Q: Which surface of the target does this nanobody cover?

A: The target is a regulator of ribonuclease activity B domain-containing protein from Pseudomonadota. The binder covers a face of aromatic and acidic strand residues, a neighboring helix and a loop. All structures are computed, and each effect on binding is judged from a model's prediction rather than measured.

Q: Here are the sequences, each numbered sequentially rather than by an antibody scheme.

Target: MIKNFPNDDDGDVLKGLQEKGVDLNQPRKIEYYCYAENESVAFKIAAKIEDLGYQCDVFHDENASSIDKVYSVYCAQIMVPAYDDIIRTQSELNSALSNFNTKCDGWGTLVE

Starting binder: EVQLVESGGGLVQAGGSLRLSCVASGIIYPFPFMAWYRQPPGNERDWVATIRNRRTHYADSVKGRFTVSRDNAKNTLYLQMNSLEPEDTATYYCWDQRNRIWGQGTLVTVSS

The predicted pose of the binder on its target:
Amino acid sequence: MIKNFPNDDDGDVLKGLQEKGVDLNQPRKIEYYCYAENESVAFKIAAKIEDLGYQCDVFHDENASSIDKVYSVYCAQIMVPAYDDIIRTQSELNSALSNFNTKCDGWGTLVE
Amino acid sequence: EVQLVESGGGLVQAGGSLRLSCVASGIIYPFPFMAWYRQPPGNERDWVATIRNRRTHYADSVKGRFTVSRDNAKNTLYLQMNSLEPEDTATYYCWDQRNRIWGQGTLVTVSS
């Protein structure tokens, strides 16, 4: 069964997952992305989002140029990836991130 | 497993254009942080361009001549290279920051 999703960034991800054979009616680990300029801020972001029940990992890409020397914060939870719930979750994360001058900048999932 | 396969390299005269592709296959969709690097003959691997969601960044040496983009539906990262110079001669690599995986590389030779 092929579903139509809104024609936006989040809908495009869901369309792609459906085309790859992912069952969008099942809970799965959804990973949300945000970025910080330094380690201290990244650590505080991870701690804040973990208090909401996520599992967060902080990555620093030592191969990147000085312009891209940012810390990536990947925050995951198990959820059914319904479009409305994806949108709500990003809004909730952005509210939690409001004091860090950053916001959720995308999401994805492992398909294995 | 995540695999990155670059293509589109070849021999081109100075002033010419090439479009490189990097097709990603694997267990994460979409990839949150992708980059192009290049390794000139006998030299270290240098950063060329980064794409994070919709944000792009470029090394000064390629700014205005190269454009990075991606097509999430095709799981493909692109590098459009215009106004090529002999100094652009290198093996070009696709980089996936999330999984720390390099592609095998595609050779670009720019002749005078």

Each step alters the parent, the best binder so far. What does W95->E + R98->L do in CDR3?

A: It ranks lower, with no reliable pose. W95 hydrogen-bonded to target D61, and R98 formed a salt bridge with target E31. Adding an acid while removing a base plausibly suits this acidic patch poorly.

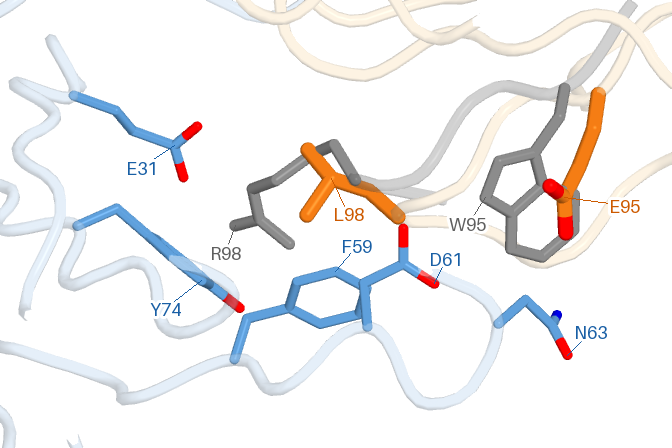
W95->E + R98->L near target E31, D61 and Y74, with old side chains gray, new ones orange and target residues blue. Dashes in these pictures mark polar contacts in a single prediction; the text counts only contacts that most of the models share.

Q: And F33->P in CDR1 + H57->F in CDR2?

A: Predicted binding is improved, making this the parent. F33 only grazed the target, whereas P33 nestles against target Y35 and Y74. F57 keeps the histidine's contact with target I67. The compact proline may allow closer seating, though either change could be responsible.

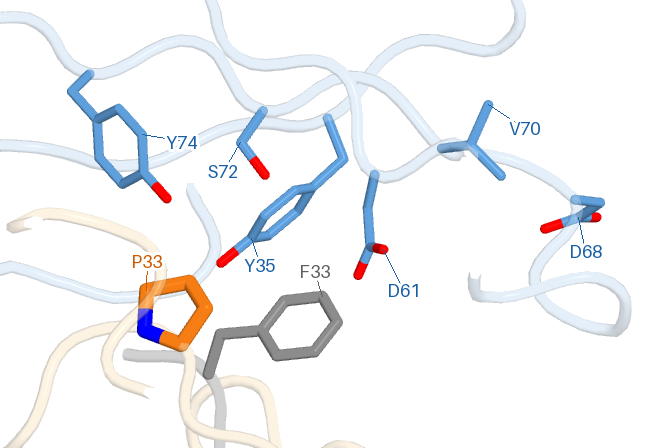
F33->P beside target Y35 and Y74.

Q: What about I27->P in CDR1 + R54->H in CDR2?

A: A predicted loss, so the parent stays. Proline, which has no backbone NH, rests on target L110, and the backbone bond to target V111 passes from binder position 27 to I28. H54 reduces a salt bridge with target D9 to a hydrogen bond.

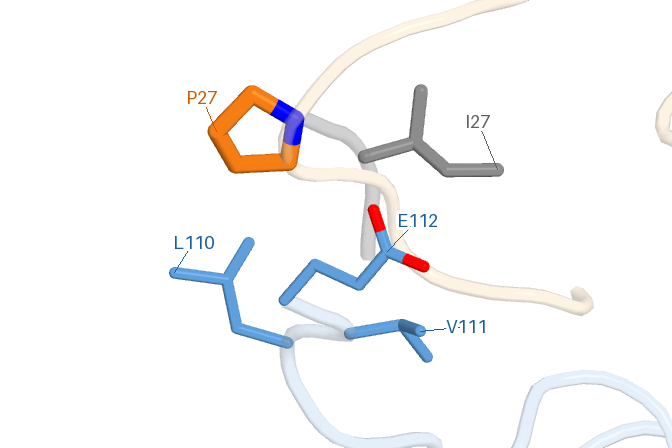
I27->P beside target L110 and V111.

Q: How does P30->D + R52->A fare?

A: It ranks far lower and yields no dependable pose. P30 lay against target V13, a nonpolar spot probably ill-suited to aspartate. Alanine also lacks R52's reach to target Y35, I67 and the K69 backbone.

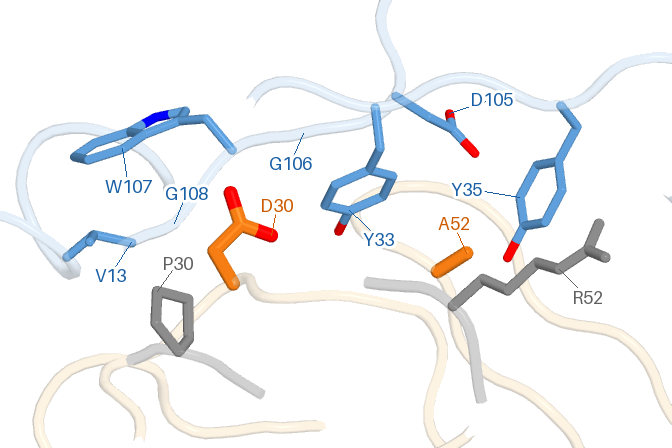
P30->D + R52->A near target V13 and Y35.

Q: And R52->Y + F57->Y, both in CDR2?

A: This is predicted to impair binding greatly. Y52 keeps contact with target Y35 but gives up I67 and the K69 backbone bond. Y57 also leaves target I67, so the hold on that loop appears to loosen.

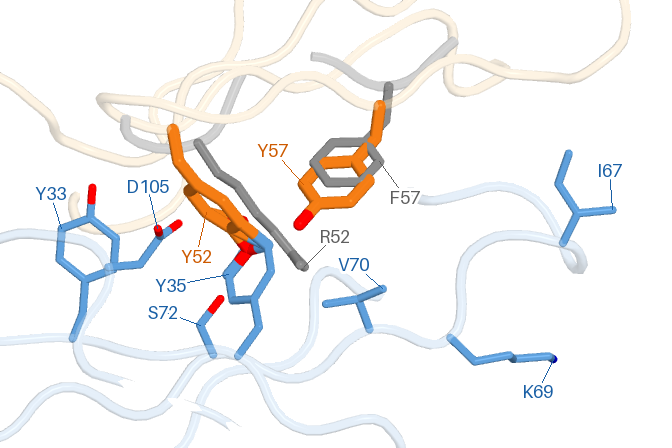
R52->Y + F57->Y near target Y35, I67 and K69.

Q: What happens with P32->R + P33->I in CDR1?

A: A large predicted loss. R32 makes a backbone hydrogen bond to target Y33, but I33 keeps only target Y35, losing Y74. The pose moves and binder I27 loses its bond to target V111, so the prolines may have held the loop's shape.

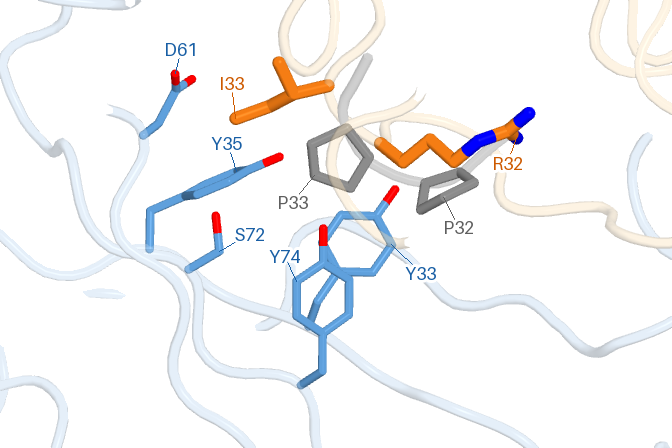
P32->R + P33->I near target Y33, Y35 and Y74.

Q: And Y29->F + N53->G + Q97->E, one in each CDR?

A: Predicted binding is reduced. Y29 lay along target V13, G16, L17 and K20; in the shifted pose, F29 has no lasting contact and binder I28 takes over part of that patch. G53 loses the hydrogen bond to target D105. E97 keeps its bonds to target S72 and Y74 but sits near the like-charged D61.

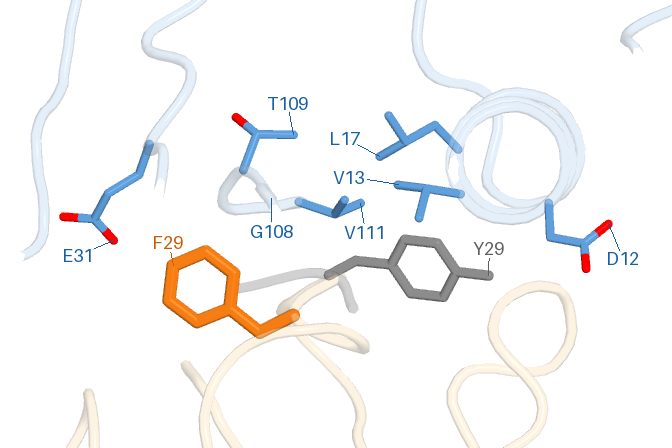
Y29->F near target V13, L17 and T109.

Q: What does I27->F + R54->S do?

A: It is expected to reduce affinity sharply. F27 merely preserves the backbone bond to target V111. S54 loses the salt bridge with target D9, and binder R55 loses its own with target D105, suggesting that CDR2 needs some charge pairing here.

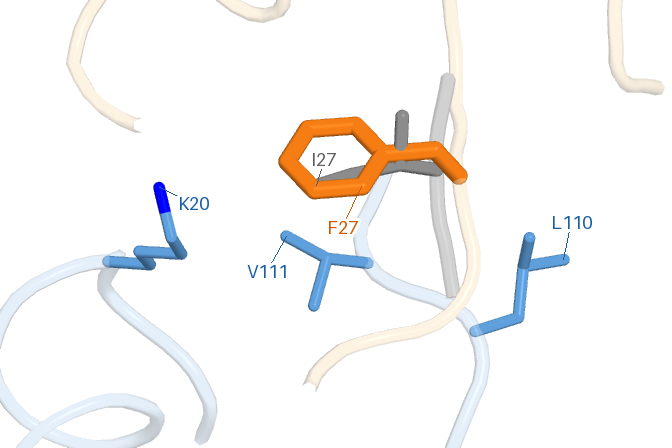
I27->F near target L110 and V111.

Q: And I28->F + Y29->W + R98->M?

A: This ranks much lower, and no trustworthy pose emerges. I28 sat on target G108 and T109, Y29 on the helix, and R98 paired with target E31 and D57. Crowding in CDR1 or the lost charge could be responsible.

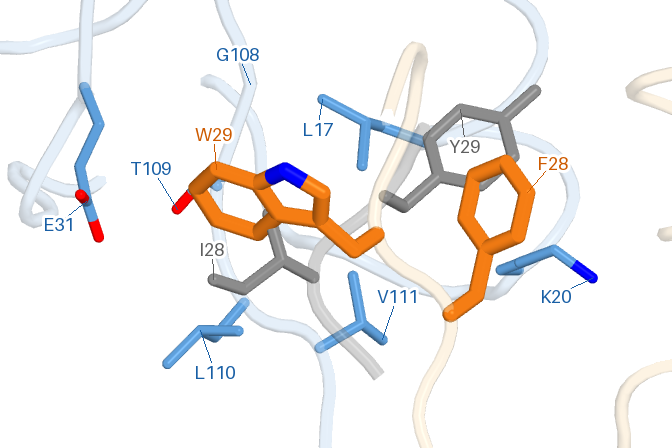
I28->F + Y29->W near target L17, K20 and T109.

Q: How about I28->F + P30->V + N53->G?

A: A predicted gain, and the new parent. CDR1 slides along by one residue. F28 takes Y29's place on the target helix and its backbone bond to target T109, while binder Y29 moves onto target Y33 and binder G26 now bonds to target V111. V30 lies against target D9, V13 and G106 and forms a backbone bond with W107, possibly through the NH that proline lacked. G53 makes little contact. No change is tested alone, so the credit is shared.

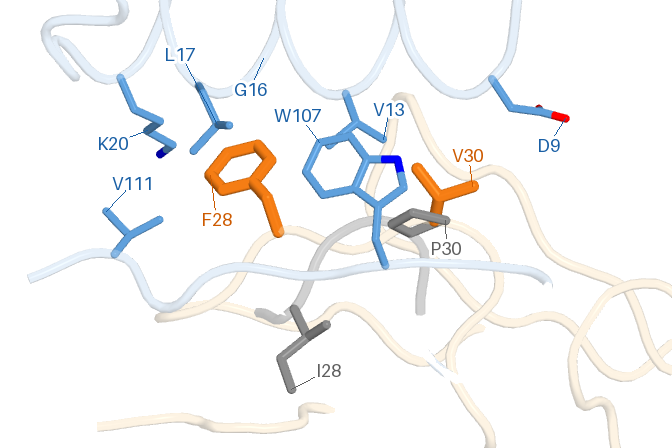
I28->F + P30->V near target V13, L17 and W107, with the old binder laid onto the new pose.

Q: What about T50->K in CDR2 + R98->F in CDR3?

A: Predicted binding is essentially unchanged, so the parent stays. K50 gains a salt bridge with target D68, which threonine only brushed. F98 gives up the bridge to target E31 but lies against E31, Y33 and Y74. The effects may offset each other.

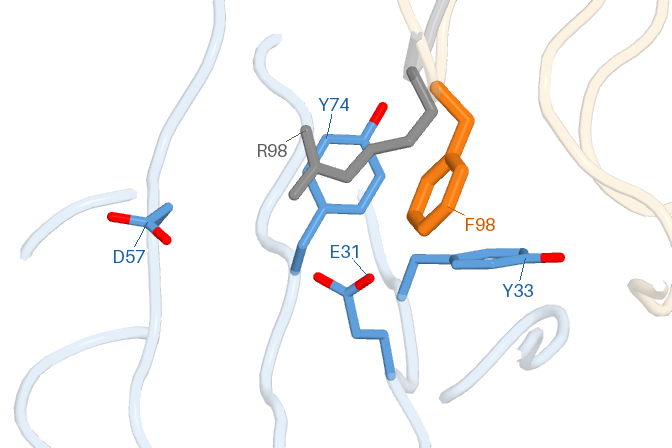
R98->F among target E31, Y33 and Y74.

Q: And F31->Y in CDR1 + Q97->K in CDR3?

A: It ranks about level and is not kept. Y31 rests on target D9 as phenylalanine did. K97 forms salt bridges with target D61 and D68 without evident benefit, perhaps because exposed ion pairs compete with water.

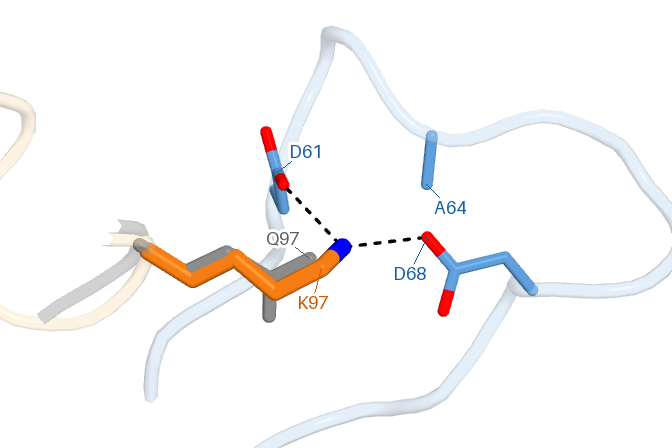
Q97->K near target D61 and D68.

Q: What does G26->D in CDR1 + N99->S in CDR3 do?

A: It is predicted to impair binding. D26 adds a salt bridge with target K20, but binder F28 loses target V13 and binder V30 loses target G106, hinting that CDR1 sits less snugly. S99 drops a marginal contact with target L110.

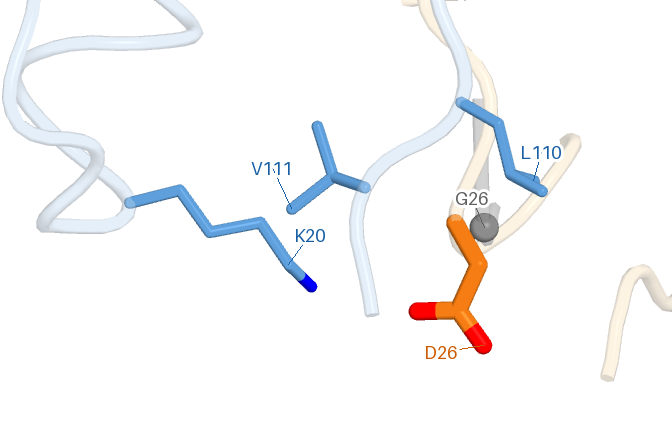
G26->D near target K20 and V111.

Q: And F31->M + R54->K + F57->S?

A: This ranks lower. M31 moves from target D9 to V13, while binder F28 loses target V13 and G16. K54 keeps the salt bridge to target D9 but not to D105, and S57 loses a faint contact with target D68.

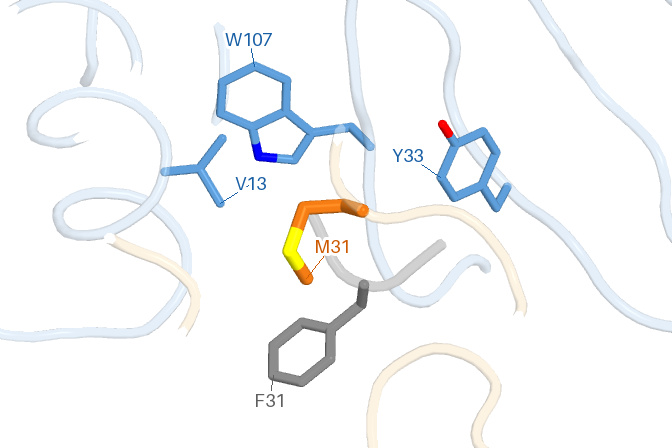
F31->M near target V13, Y33 and W107, with the old binder laid onto the new pose.

Q: How does F31->N + Q97->E fare?

A: It is expected to enhance affinity and becomes the parent. N31 swaps a ring against target D9 for a hydrogen bond to D105. E97 moves from target D61 to F59 and Y74, hydrogen-bonding to S72 and Y74. Binder R52 gains target D68 and S72, although binder R54 loses its bridge to target D9. Q97->E also appeared in a lower-ranked design, so its value may depend on the pose or the accompanying changes.

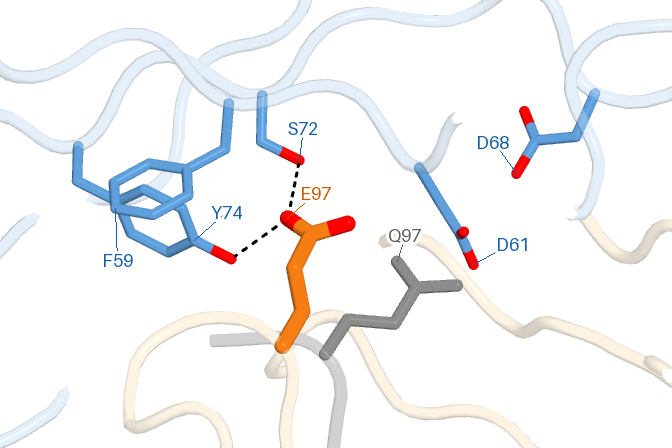
Q97->E near target F59, S72 and Y74.

Q: And G26->W + T50->R?

A: Predicted binding is greatly reduced. W26 lies on target K20 and V111, and R50 pairs with target D61 and D68. However, binder F28 loses target V13, R52 loses target D68, and G53 loses its backbone bond to target Y35. The added bulk may displace better contacts.

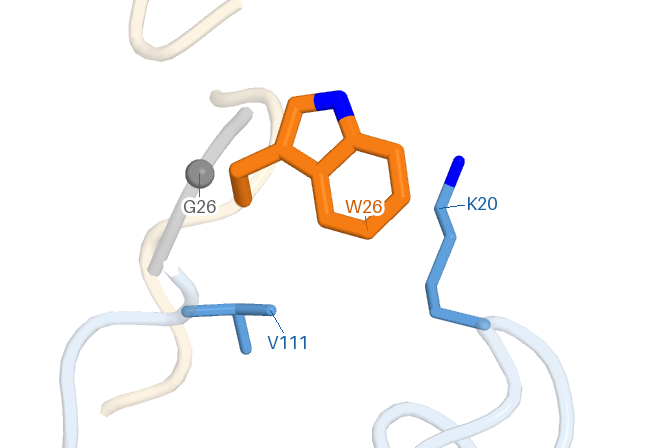
G26->W beside target K20 and V111.

Q: Which design ranks highest overall?

A: The one carrying I28->F + P30->V + F31->N + F33->P + N53->G + H57->F + Q97->E. It ranks far above the start, with a confidently predicted interface.

Final binder: EVQLVESGGGLVQAGGSLRLSCVASGIFYVNPPMAWYRQPPGNERDWVATIRGRRTFYADSVKGRFTVSRDNAKNTLYLQMNSLEPEDTATYYCWDERNRIWGQGTLVTVSS

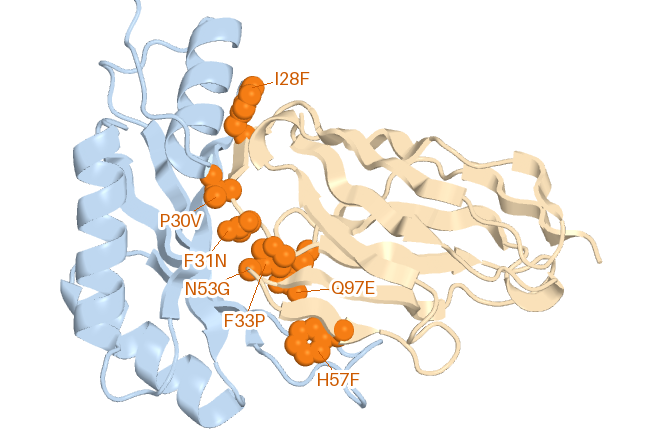
The final complex, with the target pale blue, the binder pale orange and side chains that differ from the start as orange spheres.

Q: What does this target want from a binder?

A: The predictions favor a CDR1 whose backbone pairs with target W107, T109 and V111. On the binder, that goes with glycine at 26, an aromatic at 28 against the helix, a small hydrophobe at 30, a hydrogen-bonding side chain at 31 for target D105, and prolines at 32 and 33 against the target's tyrosines.

Elsewhere they favor binder arginines at 52, 54 and 98, facing target D68, D105 and E31/D57 respectively, though phenylalanine at 98 is tolerated alongside K50. Binder F57 covers target D68 and V70, and E97 accepts hydrogen bonds from target S72 and Y74.

They disfavor combinations that enlarge binder position 26, replace R52 or R54, swap out the proline pair, or put an acid at 30 or 95. Extra salt bridges bring no net predicted gain in these steps, and preserving the close fit of CDR1 appears to matter more.